Changing a minibinder against an isochorismatase-like protein

The target was an isochorismatase-like domain-containing protein from Eubacteriales.

Target sequence: MKIKAKDTIAIVVDYQERLMPVMYEKEALLKNTAILLNGLKELGVPIAVTQQYTKGLGPTVKEIENVLGEYEPLEKIAFSSFDAVKEAIKGKKFVIVCGIEAHICVLQTLLDLKENGYIPVLVEDCLSSRTLHNKQIALERAKQEGVILTTYESILFELLEKAGTETFKKIQALIK

Starting binder: GARALLAEIVAVADEAGLGGSTALLFAKTVVENMDDDEDNDPEHLRFLRYMLEQVRKEAEAKRRQ

Structure prediction before any mutation:
């Protein structure tokens, strides 16, 4: 069962200014996520963004906002993003998930998505926690729950489907 | 106030060995970035009470295992 762009939305979980500085491999995380999101925009995949308690934890970091352009962040207090994104994801089959922290907000979001009939697609190289160990445990739990694991390169080429198009050239340039 | 709630969250986390708790991270982050006159900000207090509830749940779950 291949993932198709028309059936897919992405959610970007809690890349906030006061949280990002303590994330494991934060520079690589931001680089990979920028590539993912630029690719998703080229493919016409809608993107929803969540922020937890923005007053206290700050807004989404500029590195991500710059890629998104105009967007409206969805506020939440709960760790899971599900209630915040529930209306945005309605009617989609696949939900691409990236963000922080892997073992709390992201994992709880994945479990809620699955329980509510969505097929979550976790982009592991656009995922982090404060420690590698917590990221690894989150990945193992997601795998045990039947969450689709992918990388930004793999999912972008899966959605693209064929070479030789203008979109293909743009995606290839992002990944190089 | 917010600083007293943080101290309570820290105490629960320390006793349970939960130094990695996300609730603890969020609580520290809020208090470290607030102005001095925000110790009684009702939004901060509501959020920190929710974080205290979460770290207590984490501690209780750990004791059951």
């Amino acid at each position: 069962m291949k993932i198709k762009a028309k059936d897919t939305i992405a959610i970007v979980v809690d890349y906030q200014e006061r949280l990002m500085p303590v994330m494991y491999e934060k520079e690589a995380l931001l680089k990979n996520t920028a590539i993912l999101l630029n690719g998703l925009k080229e493919l016409g995949v809608p993107i929803a963004v969540t922020q937890q308690y923005t007053k206290g934890l700050g807004p989404t970091v500029k590195e991500i906002e710059n890629v998104l352009g105009e967007y409206e962040p969805l506020e939440k207090i709960a760790f899971s993003s599900f209630d915040a994104v529930k209306e945005a994801i309605k009617g989609k089959k696949f939900v691409i998930v990236c963000g922080i922290e892997a073992h709390i907000c992201v994992l709880q979001t994945l479990l809620d998505l699955k329980e509510n009939g969505y097929i979550p697609v976790l982009v592991e190289d656009c995922l982090s926690s404060r420690t590698l160990h917590n990221k690894q445990i989150a990945l193992e739990r997601a795998k045990q729950e039947g969450v689709i694991l992918t990388t930004y390169e793999s999912i972008l080429f899966e959605l693209l489907e064929k070479a030789g198009t203008e979109t293909f050239k743009k995606i290839q340039a992002l990944i190089k | 106030g917010a600083r007293a709630l943080l101290a309570e969250i820290v105490a629960v986390a320390d006793e349970a060995g939960l130094g990695g708790s996300t609730a603890l991270l969020f609580a520290k982050t809020v208090v470290e970035n607030m102005d001095d006159d925000e110790d009684n900000d009702p939004e901060h207090l509501r959020f920190l009470r929710y974080m205290l509830e979460q770290v207590r749940k984490e501690a209780e779950a750990k004791r059951r295992q």

All structures and effects on binding here are computed predictions, and none has been tested experimentally.

1. Consider F26->Y, in the binder's second helix. Predicted affinity was about the same as for the starting design, which remained the reference. The phenylalanine had packed against target L19, Q52, L57, F79 and C105, and tyrosine kept all but C105. The site seemed to tolerate a hydroxyl on the ring without rewarding it.

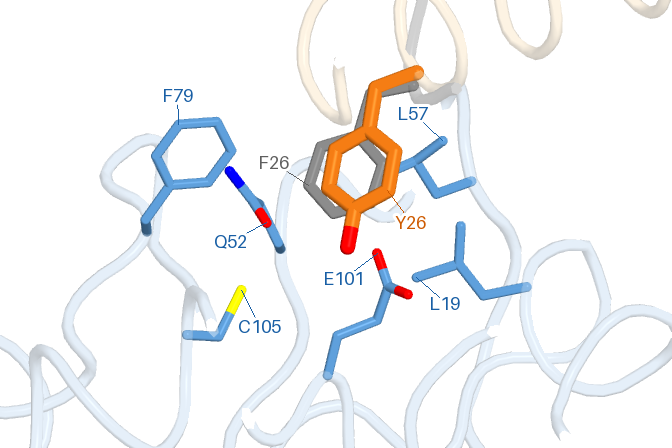
F26->Y near target L19, Q52, L57, F79, E101 and C105, with the old side chain gray, the new one orange and target residues blue. Here and below, any dashes link polar atoms that lie close in one sampled model; the text counts only contacts that most of the models share.

2. The modeled interface after L18->I was plausibly as stable as before, and the reference stood. Neither side chain at this binder loop position made lasting contact with the target, so a swap of isomers had little to act on. Binder F26 lost its contact with target C105, again at no apparent cost.

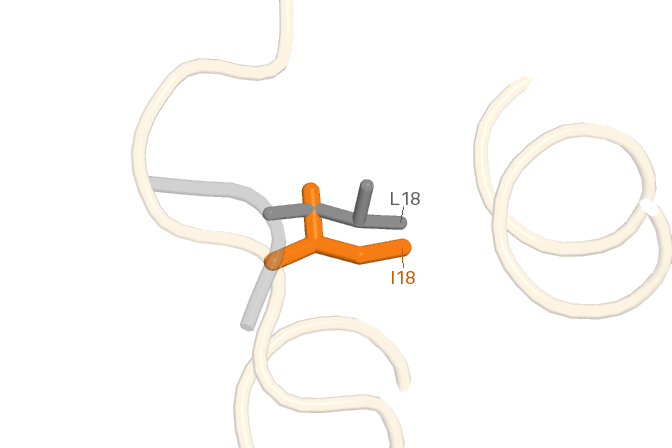
L18->I, with no target residue near enough to draw.

3. When Y50->F was modeled, the complex was essentially unaffected, so the change was not kept. In the binder's third helix, the tyrosine had rested on target I77 and A78. Phenylalanine held only I77, and binder F26 again let go of target C105. The hydroxyl appeared dispensable in this design.

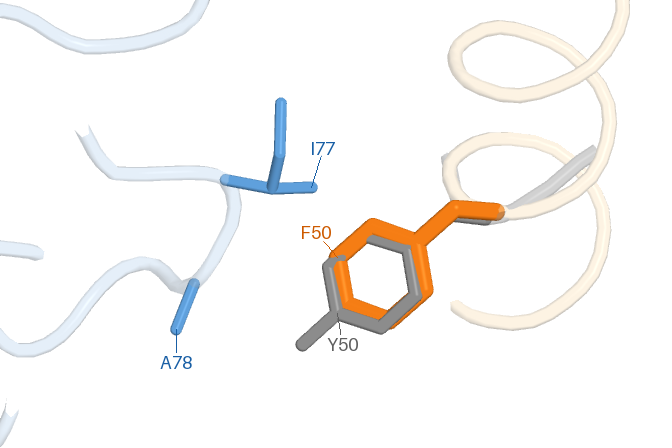
Y50->F beside target I77 and A78.

4. With T29->I in place, the binder was predicted to outperform the reference, and it became the new one. Both side chains in this second-helix position lay against target R18 and L57. Trading a hydroxyl for more hydrocarbon probably suited the leucine and the nonpolar stem of the arginine. Elsewhere, binder F47 gained target Q52, while binder F26 lost target C105.

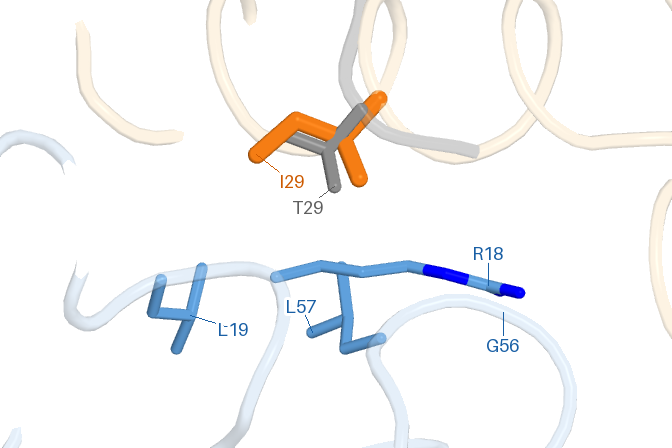
T29->I among target R18, L19, G56 and L57.

5. The F26->L variant's predicted grip was looser than before, and it was dropped. The ring had reached target L19, Q52, L57 and F79, whereas leucine reached only L57. Hydrophobicity alone was evidently not enough: the site seemed to need the length and broad face that phenylalanine and tyrosine share.

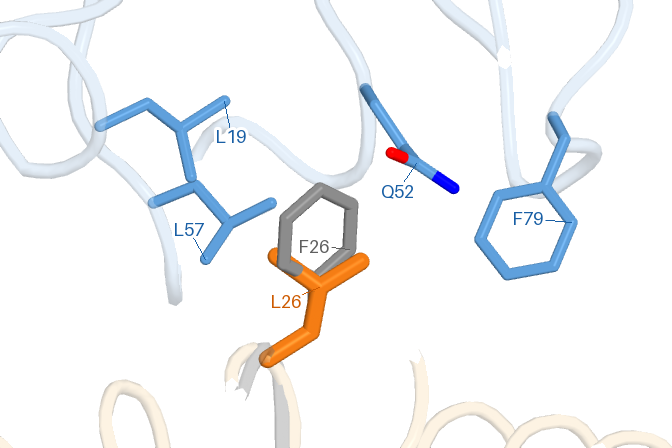
F26->L with target L19, Q52, L57 and F79.

6. The binder bearing F26->Y/E38->D/D41->E underperformed the reference in the prediction and was set aside. Tyrosine kept the contacts of the phenylalanine. In the binder's loop, E38 had only grazed target K55 and the shorter aspartate lost even that, while E41 preserved the salt bridge that D41 made to K55. Altered loop geometry might have been responsible, but the contacts offered no clear explanation.

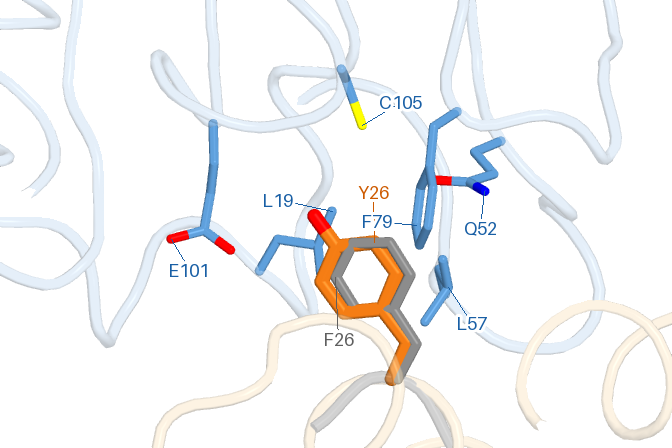
The F26->Y change with target L19, Q52, L57, F79, E101 and C105.

7. Consider F26->Y alone, now on the binder carrying I29. Predicted affinity was neither raised nor lowered appreciably, and F26 stayed. Both rings packed against target L19, Q52, L57 and F79. This suggested that the loss in round 6 came from one or both loop changes.

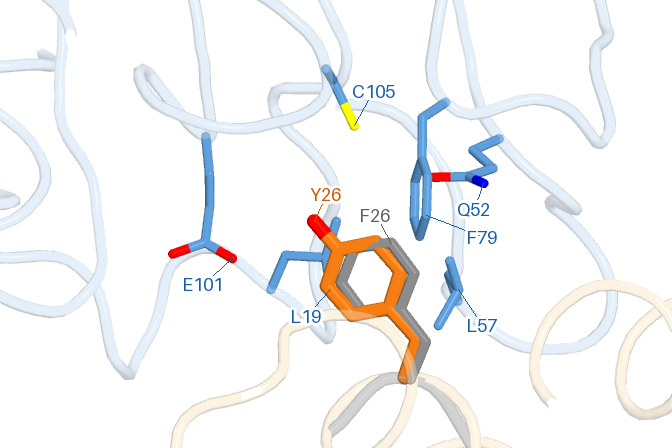
F26->Y surrounded by target L19, Q52, L57, F79, E101 and C105.

8. The modeled interface after G20->D/L25->F/F26->Y was plausibly more stable, and all three changes entered the reference. Binder loop residue 20 kept its backbone hydrogen bond to target R130, and Y26 kept the contacts of F26. In the second helix, L25 had packed against target R130, and the larger F25 reached V22 as well. Wider nonpolar coverage or an acid near the arginine could have helped, but neither was tried separately.

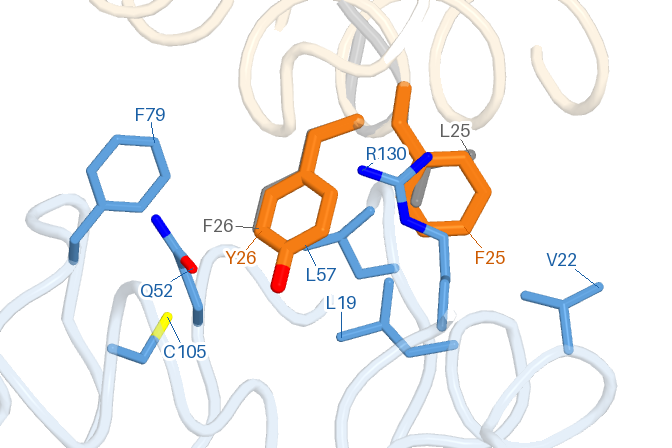
F26->Y and L25->F with target L19, V22, Q52, L57, F79, C105 and R130.

9. When Y26->F/E38->A/F47->I was modeled, the complex was destabilized, so the reference held. F26 regained target C105, while A38 gave up a marginal contact with target K55. In the third helix, F47 had covered target Q52, Y53 and I77, and isoleucine lost Q52. New contacts from binder F25 to target L19 and from binder Y50 to target F79 did not compensate. Since the two rings at 26 had performed alike, the smaller residue at 47 or the missing acid at 38 was the likelier cause.

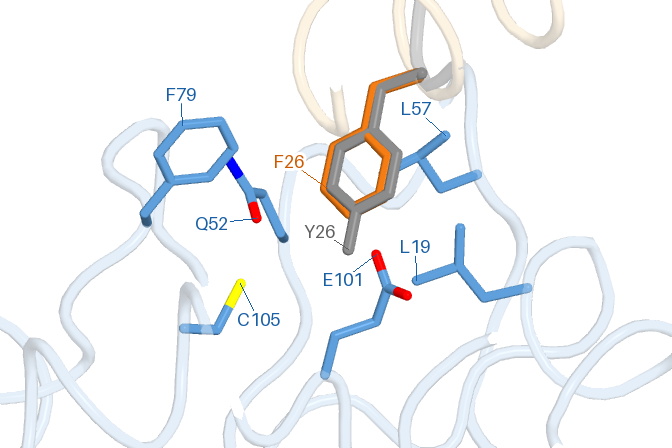
Y26->F with target L19, Q52, L57, F79, E101 and C105.

10. With I29->L/F47->D/Q54->I in place, the binder was predicted to fall far below the reference, and it was discarded. Previously, I29 had packed against target R18 and L57, F47 against target Q52, Y53 and I77, and Q54 against target F79. The variant could not be placed reliably on the target, so its contacts were unknown. A charge replacing the ring at 47 was a reasonable suspect, though the three changes could not be separated.

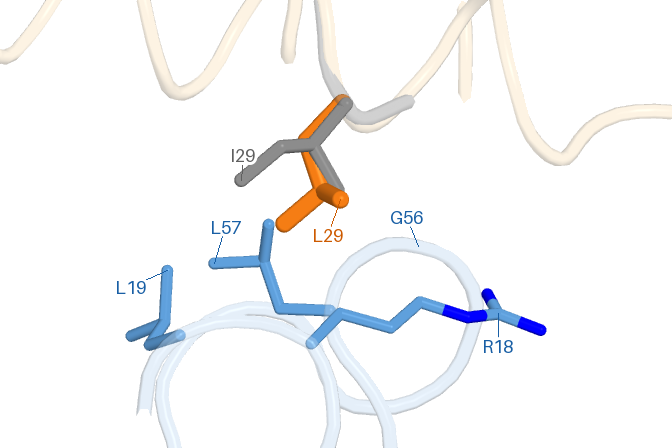
I29->L with target R18, L19, G56 and L57, the variant overlaid on the earlier design's pose.

11. The V30->W variant's predicted grip was far looser, and valine stayed. From the second helix, it had sat against target Y53 and G56, whereas the tryptophan variant found no dependable binding position. Packing against a glycine means lying close to the target's backbone, which probably left no room for so large a ring.

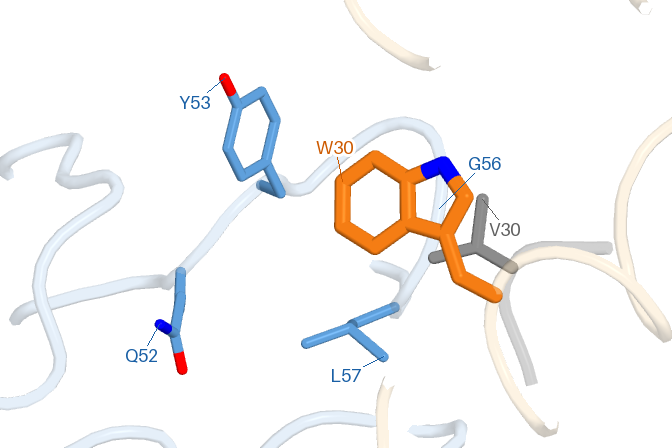
V30->W facing target Q52, Y53, G56 and L57.

12. The binder bearing M51->L outperformed the reference in the prediction and replaced it. Both side chains packed against target F79 from the third helix, but the neighbors gained contacts: binder F25 with target L19, binder F47 with target L57, and binder Y50 with target F79. The branched, less flexible leucine may have let the surrounding rings settle more closely.

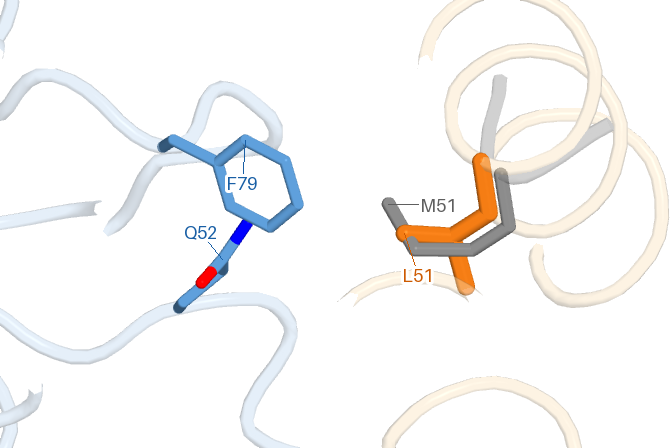
M51->L next to target Q52 and F79.

13. Consider Y50->E. Predicted affinity was lowered sharply, and the change was rejected. In this reference, the tyrosine packed against target I77, A78 and F79 and hydrogen-bonded to the backbone of F79. Glutamate only brushed I77, and binder T22 also lost target F79. Together with round 3, this suggested that the ring mattered more than the hydroxyl, and that a charge suited this nonpolar patch poorly.

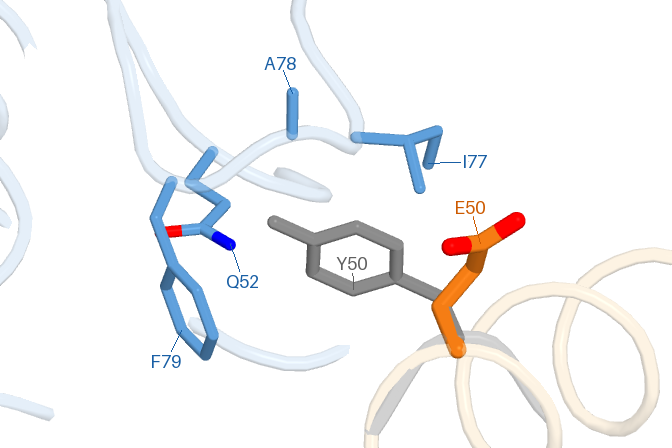
Y50->E with target Q52, I77, A78 and F79.

14. The modeled interface after A23->Y was plausibly much less stable, so alanine remained. In the second helix it had scarcely reached target F79, and tyrosine did pack there. However, binder T22 lost both its packing on F79 and its hydrogen bond to target E101, and binder Y26 lost target Q52. The ring apparently won its contact by displacing more useful ones.

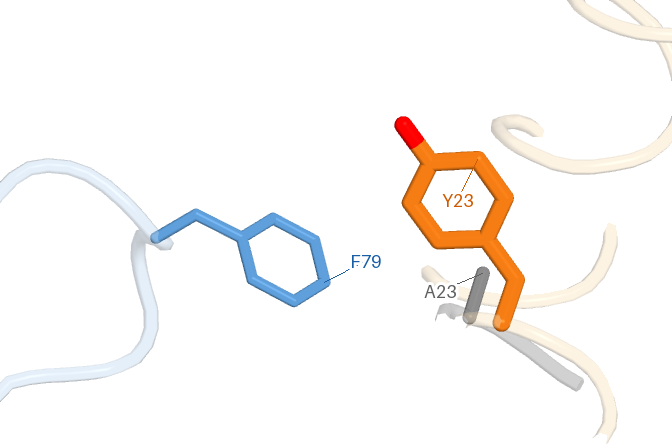
A23->Y beside target F79.

15. When D41->M was modeled, the complex was destabilized, and the reference was unchanged. The loop aspartate had formed a salt bridge with target K55, while methionine made no lasting contact. Binder N40 picked up a hydrogen bond and packing with K55, and binder E43 also packed against it, but E43 lost its backbone hydrogen bond to target Y53. These substitutes seemed not to make up for the charge pair.

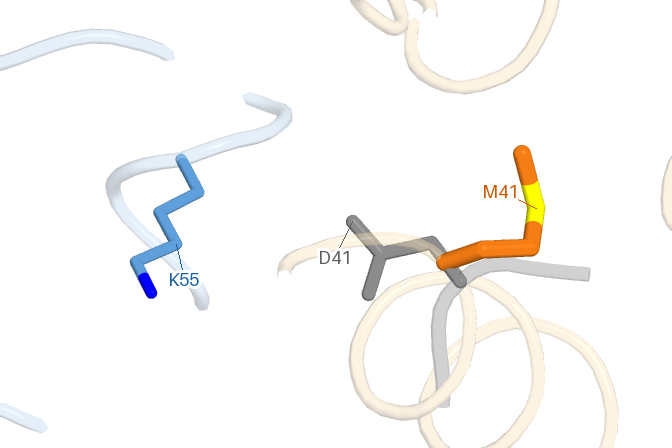
D41->M near target K55.

16. With A23->M in place, the binder was predicted to underperform the reference and was not kept. Like tyrosine, methionine packed against target F79, which alanine had hardly touched, and it cost binder T22 its F79 contact and binder Y26 its contact with target Q52. The hydrogen bond from T22 to target E101 survived, perhaps explaining the smaller penalty. Both results pointed to crowding.

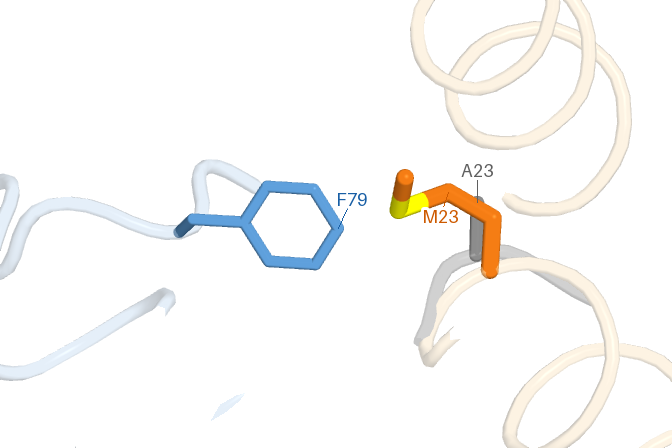
A23->M beside target F79.

17. The D20->G/F25->V/N40->D variant's predicted grip was about as tight as before, and the reference stayed. Glycine kept the backbone hydrogen bond to target R130. V25 retained R130 but lost target L19 and V22, and loop position 40 made no stable contact either way. Binder Y26 exchanged packing on target Q52 for a hydrogen bond to target E101. Either D20 and F25 were less important than round 8 suggested, or gains elsewhere offset their loss.

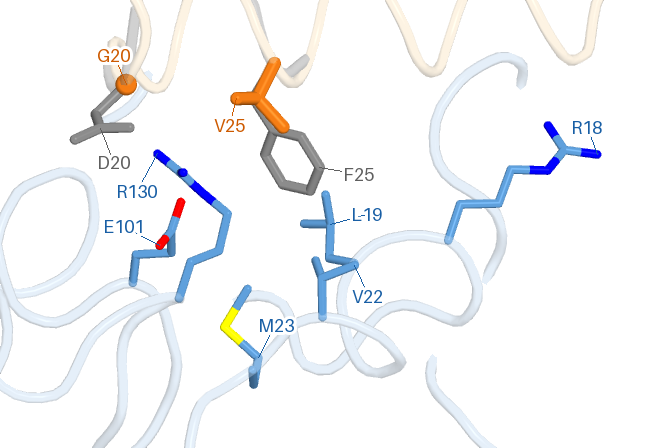
F25->V and D20->G with target R18, L19, V22, M23, E101 and R130.

The best design was the one from round 12, carrying G20->D/L25->F/F26->Y/T29->I/M51->L. It was predicted to bind far better than the start, with a confidently modeled interface.

Final binder: GARALLAEIVAVADEAGLGDSTALFYAKIVVENMDDDEDNDPEHLRFLRYLLEQVRKEAEAKRRQ

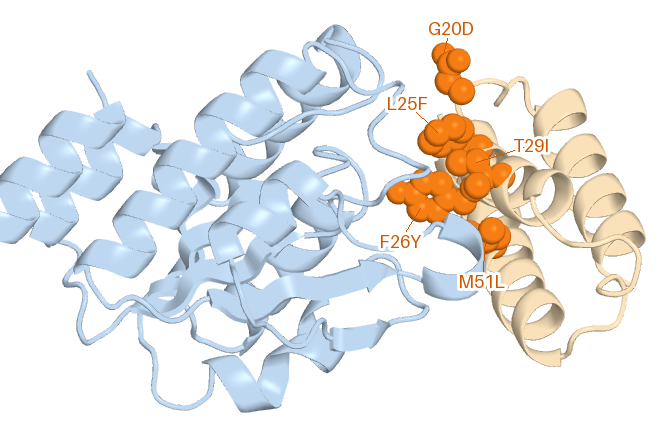
The final complex, with the target pale blue, the binder pale orange and side chains that differ from the start as orange spheres.

The predictions favored a largely nonpolar face on the binder's second and third helices. Position 26 needed an aromatic ring, F or Y, against target L19, Q52, L57 and F79. Position 50 needed one over target I77 and the residues beside it. F47, spanning target Q52, Y53, L57 and I77, looked worth keeping, although it was never changed alone. The two individually demonstrated gains in the models came from branched aliphatic residues: I29 against target R18 and L57, and L51 against target F79.

Around that face, the models favored an acid at binder position 41 for target K55, preferably the original aspartate with E38 left alone. The best design also retained hydrogen bonds from binder D20 and T22 to target R130, from T22 to target E101, and from binder E43 and H44 to target Y53. The changes to avoid were extra bulk at binder positions 23 and 30, loss of the ring at 26, and an acid at 50 or, less certainly, at 47.